Client: The target is an acyl-homoserine-lactone synthase from Streptosporangiaceae.

Target sequence: MKASPGEKCTQRVVAGRAGELPAWLLDGMFRLRHEVFYERLRWDVRSAHGRERDRYDDCDPVYVIGYADGCEEITGCCRLLPTDGPYMLRDVFSETLRGGHAPCDPAVWELSRLAAGRTWSRGLAAGFGPLARALIWEAFRWVDRNGDTVIGVSSVAVERSVNAMGIATRRFGDGRATRVGNLLCSAYATSTRDFLENALPVPEGELVCGS

Starting minibinder: MKKLSLDEFYELLSDLAVKFVMKYGNDKEKFMKTKEYKELLKDFIKQGYTKEEFLKMTDNIFKQMGAMP

The two are predicted to dock like this:
Amino acid sequence: MKASPGEKCTQRVVAGRAGELPAWLLDGMFRLRHEVFYERLRWDVRSAHGRERDRYDDCDPVYVIGYADGCEEITGCCRLLPTDGPYMLRDVFSETLRGGHAPCDPAVWELSRLAAGRTWSRGLAAGFGPLARALIWEAFRWVDRNGDTVIGVSSVAVERSVNAMGIATRRFGDGRATRVGNLLCSAYATSTRDFLENALPVPEGELVCGS
Amino acid sequence: MKKLSLDEFYELLSDLAVKFVMKYGNDKEKFMKTKEYKELLKDFIKQGYTKEEFLKMTDNIFKQMGAMP
């Protein structure tokens, strides 16, 4: 039973490969990625029929998906790829490595496609409010169970948000940011143990479903 | 303040914006009224950049924080 618009509900966060997740969650995630990356951010991404996918979705990633329990609204998502296979930082954004070595290690996982739904934007401080933190914590817990390090490329503003949670980031190469199109980006690594020991706690997230 | 590139100003403004947002919430207009914002803008202009560039930079930062790329 779905909650009516305006009703309060709880965010749930799940992690899994495509075969482990309900079809409606996966479809909702791809629609959210279309909304965020294609429509809102105007990234040069492949999107068809209102769903954004790329070739890395064919590399058996682990998806981390937030949804509103009771209304099937996807609240946020991200994608995890092991660095001993194909991943975006090495293949697409290598200039952000600033001459540093691209990891190739099953313990090191790339986080990409971090997307926030409208509910995160309405109910959160920009950056890492409670709902976003819950998703990021689940991603880091998953990697901590399956490795030790999360890497990725983000805007500098997002990196500063990670730092504001109490987490040091270690940039690759000379530690400088790199302009990618119209966006100033950085590539960095974070220890999962450091994250779990030092990040701001995640309070129980309440959200308002709908509109 | 030392001479800074646009990219270095972006990093400074990002730090201020994130700190503001963590404390007061996602209120760009309130952030733009803070002493810290106005002083950074003054330094930016003093170094030869335009107010329009700073406003675009501000908009970009808040868009990125909301989207969490």

Consultant: The structures and binding effects here are all predictions, so experiments might show something different.

Client: Should the binder edit N60T be considered a downgrade from the starting design, our reference?

Consultant: No, it is predicted to be a lateral move. On the binder's fourth helix, asparagine and threonine both only graze target N182 and L183, so little seems to be at stake. The reference stays.

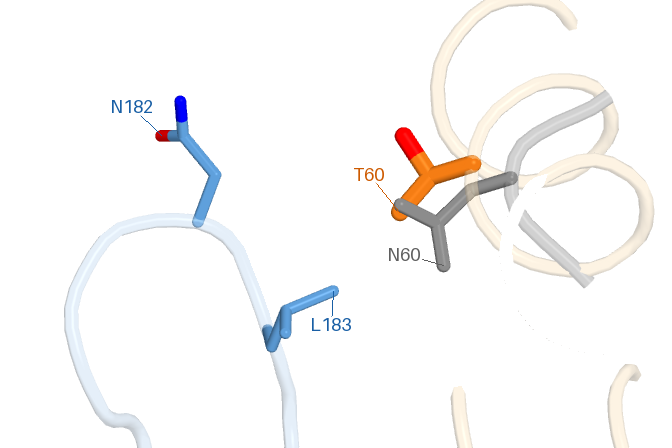
N60T near target N182 and L183, with the old side chain gray, the new one orange and target residues blue. In every panel, a dashed line is a polar contact in that particular model; the text follows the consensus of the predictions, so the two can differ.

Client: Does A67M improve recognition of the target?

Consultant: No, predicted recognition is unaffected. Alanine in the binder's tail rests against target L41, while methionine finds no lasting partner, suggesting that this contact is dispensable. The reference keeps alanine.

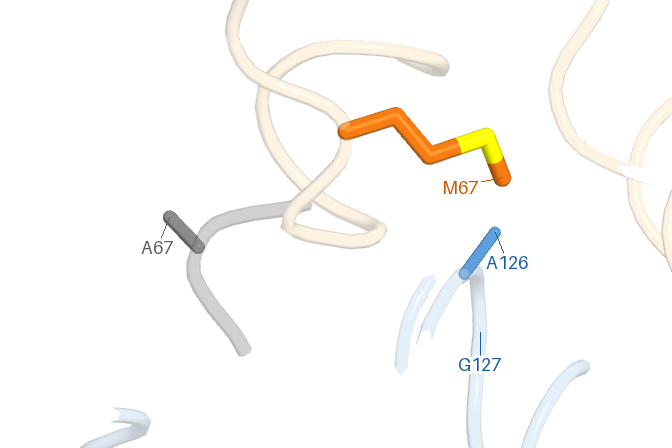
A67M near target A126 and G127, with the old binder laid onto the new pose.

Client: I need a binder at least as good as the reference. Does I61H clear that bar?

Consultant: Yes, it is predicted to surpass it, and becomes the reference. On the fourth helix, histidine settles against target A157, which isoleucine hardly reaches. Binder M68 trades target F128 for L111 and gains backbone hydrogen bonds with R113 and L114. That anchoring of the tail may outweigh some lost packing at binder S14 and Q64.

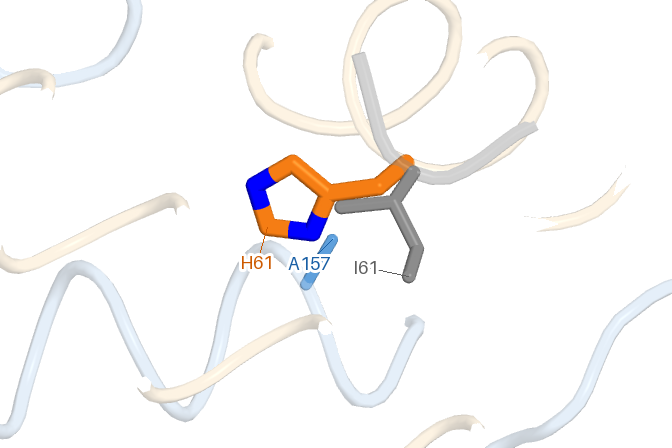
I61H beside target A157.

Client: Is M22E+G66F harmful or helpful to the complex?

Consultant: Harmful, by prediction. Glutamate on the first helix loses methionine's packing against target A164. In the tail, phenylalanine meets target A116, G127 and F128 but gives up glycine's backbone hydrogen bond with A116. Either loss could be responsible.

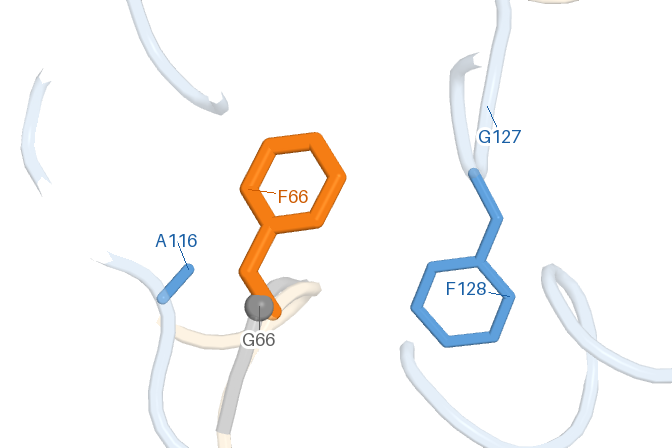
G66F with target A116, G127 and F128.

Client: Does binding get worse or better with Y10L+M68I?

Consultant: Worse is the prediction. Leucine on the first helix keeps tyrosine's contact with target L184 but loses V156. Isoleucine preserves the tail's backbone bonds while exchanging target L111 for S112. Its branched shape may fit less well than flexible methionine, but this design cannot separate the edits.

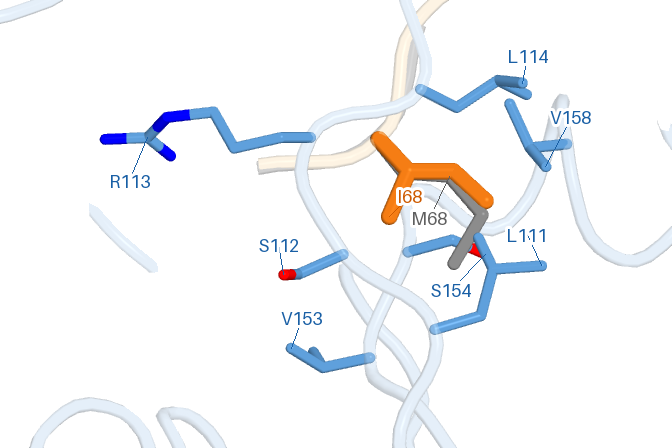
M68I among target L111, S112, R113, L114, S154 and V158.

Client: Is S14M+Q64V a downgrade?

Consultant: Yes, a predicted downgrade. Methionine on the first helix reaches target V156 and A157, which serine only skims, and valine on the fourth keeps glutamine's contact with target L183. Although binder D15 gains a salt bridge, binder D7, Y10 and E11 all lose packing. The pair may unsettle the first helix.

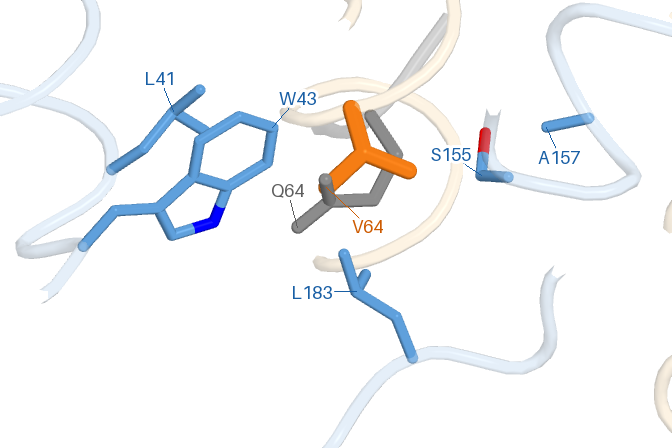
Q64V with target L41, W43, S155, A157 and L183.

Client: Does P69L improve recognition?

Consultant: No, modelled recognition worsens. At the binder's tip, leucine retains proline's contacts with target W43 and F93 and adds V153. It still hydrogen-bonds to target R113, but no longer backbone to backbone, which may matter more than the extra packing.

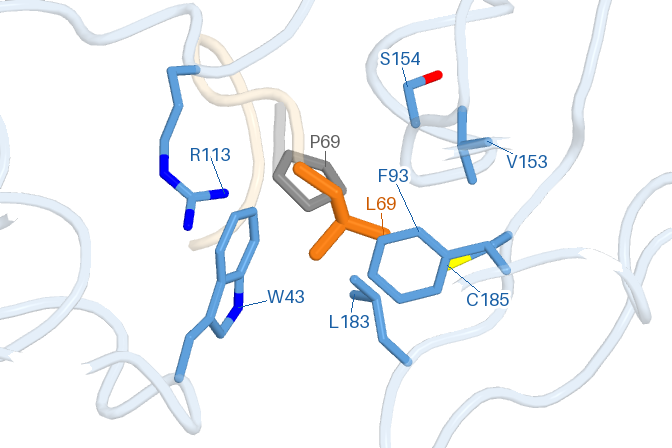
P69L with target W43, F93, R113 and V153.

Client: Does D7N+H61I at least match the reference?

Consultant: Yes, it is predicted to surpass it by far, and becomes the reference. On the first helix, asparagine replaces aspartate's salt bridge to target R179 with a hydrogen bond, still touching L184. The restored isoleucine hardly reaches target A157, but binder S14 and V18 now pack there, and binder D15 pairs with target R160.

This design differs from the start only by D7N, which points to that edit. A neutral amide may let the helix seat better.

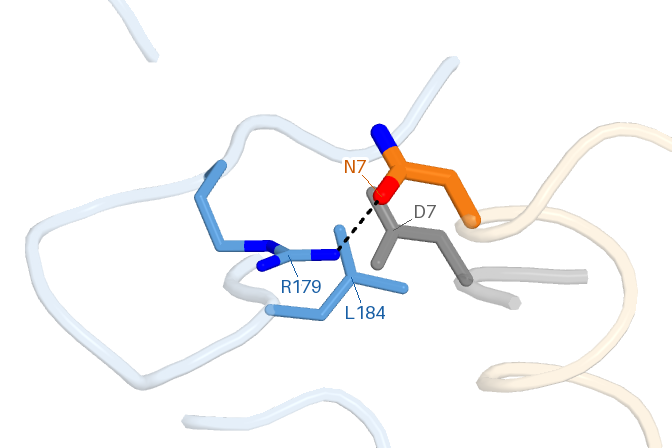
D7N beside target R179 and L184.

Client: Does K63F harm or help the complex?

Consultant: It is expected to harm it. Lysine and phenylalanine on the fourth helix both lie against target L41, but neighboring binder Q64 loses its packing with target W43. A rigid ring may suit this spot less than a flexible chain.

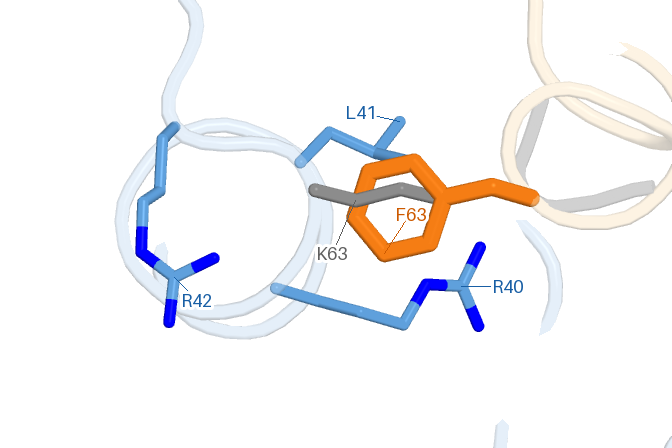
K63F with target R40, L41 and R42.

Client: Is binding worse or better with N60K?

Consultant: Worse, as modelled. Lysine keeps the hydrogen bond that asparagine now makes to the backbone of target N182, and adds packing there. However, it brings a positive charge near target R179, a likely repulsion that uncharged threonine avoids.

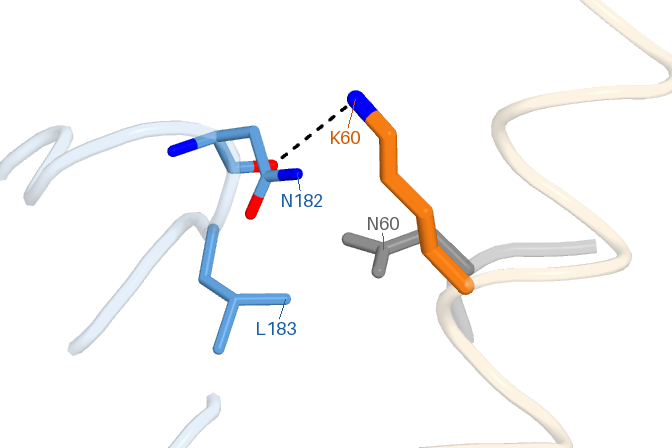
N60K beside target N182 and L183.

Client: Should Q64N count as a downgrade?

Consultant: No, it is a predicted upgrade and the new reference. The shorter amide keeps the hydrogen bond to target W43 and the contact with L183, though it no longer packs against W43. Binder Y10 gains a hydrogen bond to the backbone of target N182, perhaps because the helices can sit more snugly.

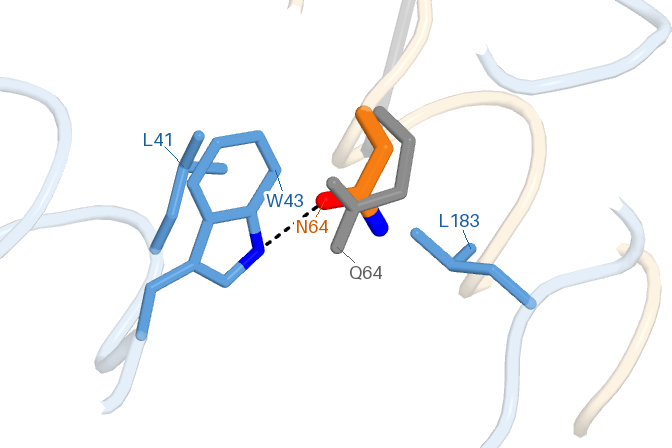
Q64N with target L41, W43 and L183.

Client: Does E11M give better recognition?

Consultant: No, computed recognition worsens. Glutamate on the first helix forms salt bridges with target R160 and R171. Methionine keeps the contact with target L184 and adds V156, but hydrophobic packing apparently cannot replace those charge pairs. Binder Y10 also loses its hydrogen bond.

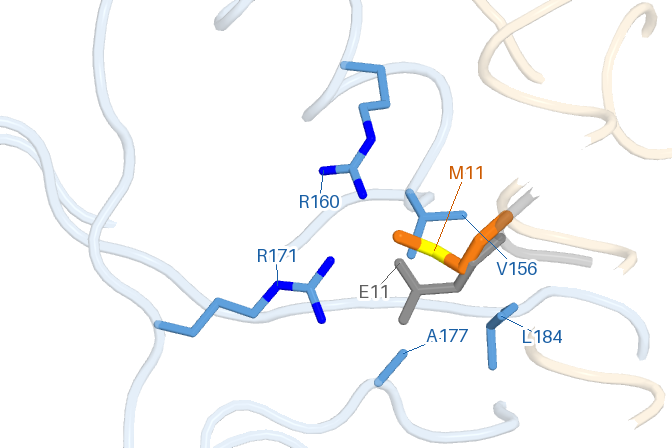
E11M with target V156, R160, R171 and L184.

Client: Is K63Y at least as good as the reference?

Consultant: No, it is predicted to fall short. Tyrosine keeps the contact with target L41 and adds a hydrogen bond to the backbone of R40, but binder Y10 lets go of target R179, N182 and L183. As with phenylalanine, a ring here seems to disturb contacts elsewhere.

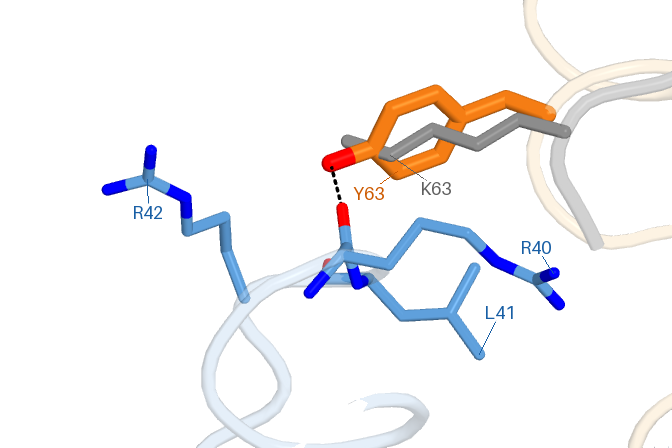
K63Y with target R40, L41 and R42.

Client: Is P69Y harmful or helpful?

Consultant: Neither, it is predicted to be roughly neutral, so proline stays. Tyrosine holds target W43 and F93 and trades V153 for V180 and L183. Unlike leucine, it preserves the backbone pairing with target R113, which may explain why it is tolerated.

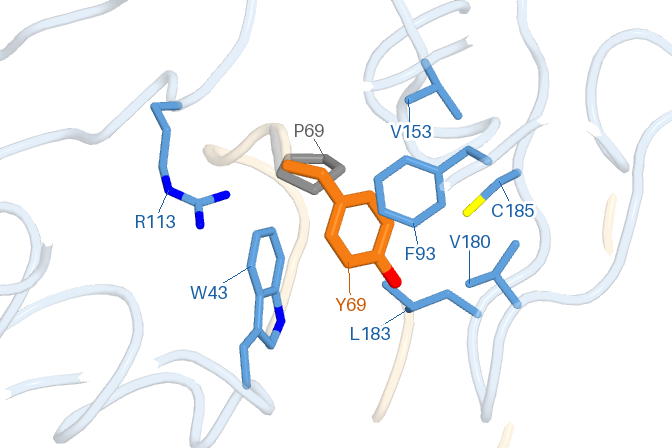
P69Y with target W43, F93, R113, V153, V180 and L183.

Client: Does V18Y make binding worse or better?

Consultant: Far worse, by prediction. Valine on the first helix nestles against target A157, R160 and S161. Tyrosine keeps only R160 of these and reaches A164, while binder E11, S14 and M22 lose packing. The ring is probably too bulky for the helix to lie close.

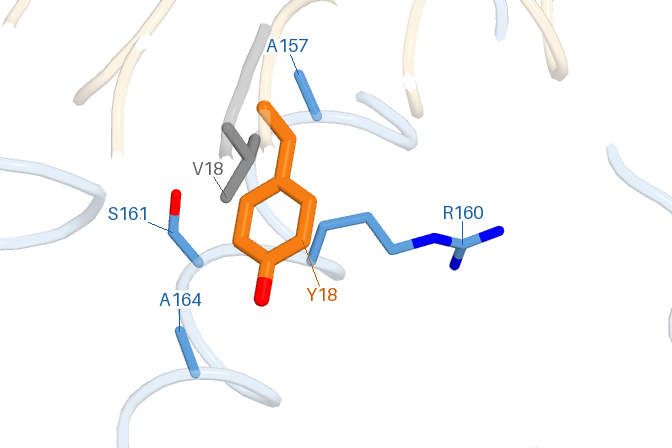
V18Y with target A157, R160, S161 and A164.

Client: Is M22V+K63I a step down?

Consultant: No, it is modelled as a sideways move, and the reference stays. Valine touches target A126 in place of methionine's A164, and isoleucine only brushes target L41. Neither original contact seems essential, although the edits could offset each other.

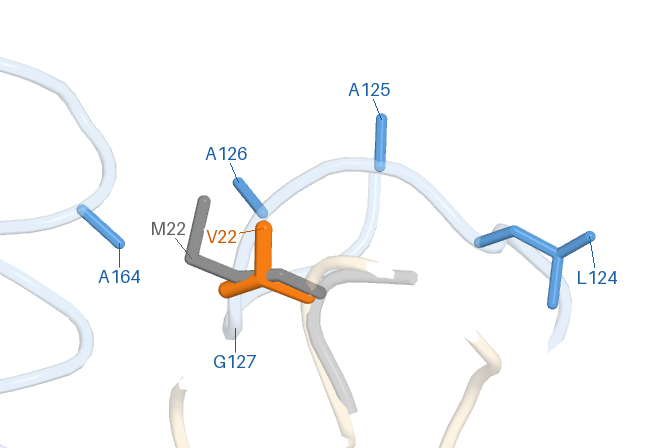
M22V near target L124, A125, A126, G127 and A164.

Client: Does V21K+K23D improve recognition?

Consultant: No, predicted recognition is far worse. The original first-helix residues lightly touch target A125 and L124, respectively. With the edits, the binder shifts position, putting the new lysine against target L41 and the aspartate near R118 and G123. The altered charges may disfavor the original placement, but neither edit can be singled out.

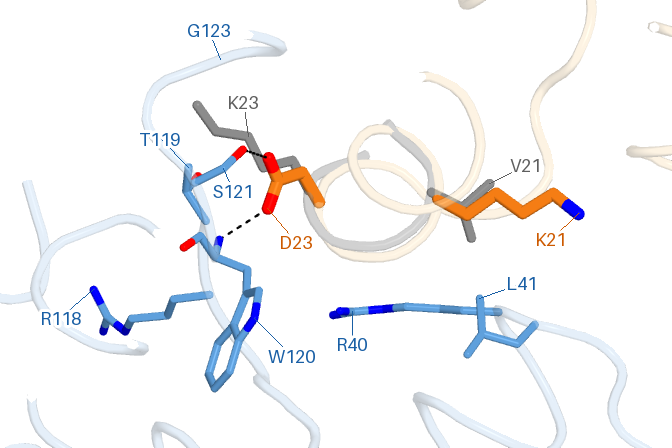
V21K+K23D with target R40, L41, R118 and G123, the old binder laid onto the new pose.

Client: Does Y10N clear the bar set by the reference?

Consultant: Yes, it is predicted to match it, without replacing it. Asparagine keeps target L184 but loses tyrosine's packing with R179 and L183 and its hydrogen bond to N182. The contacts do not explain why this costs so little.

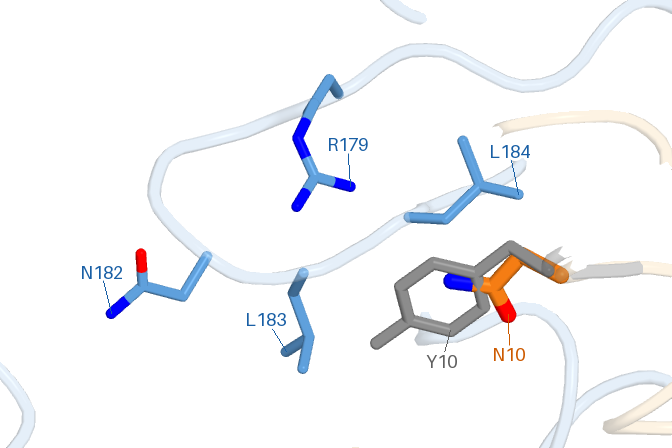
Y10N with target R179, N182, L183 and L184.

Client: Which design is best overall?

Consultant: The one carrying D7N+Q64N, predicted to be far better than the start, with a confidently modelled interface: MKKLSLNEFYELLSDLAVKFVMKYGNDKEKFMKTKEYKELLKDFIKQGYTKEEFLKMTDNIFKNMGAMP

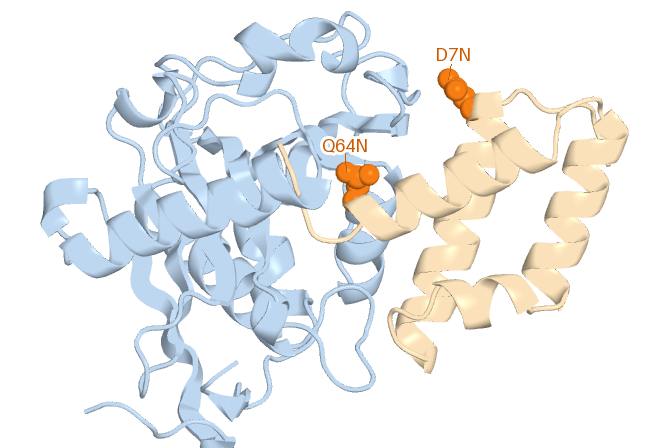
The final complex, with the target pale blue, the binder pale orange and the D7N+Q64N side chains as orange spheres.

Client: What does this target want from a binder?

Consultant: On the binder's first helix, the predictions favor a neutral amide at 7 for target R179, a negative charge at 11 for target R160 and R171, and a compact hydrophobic residue at 18 against target A157, R160 and S161. On the fourth helix, they favor a short amide at 64 by target W43 and L183.

In the tail, they favor backbone pairing with the target strand at R113 and L114, with hydrophobic packing from methionine at 68 and proline or tyrosine at 69. Binder positions 10 and 67 appear more forgiving.

They disfavor a bulky ring at binder position 18, aromatics at 63, lysine at 60, leucine at 69 and losing the charge at 11. V21K+K23D, which moves the whole binder, is also a pair to avoid.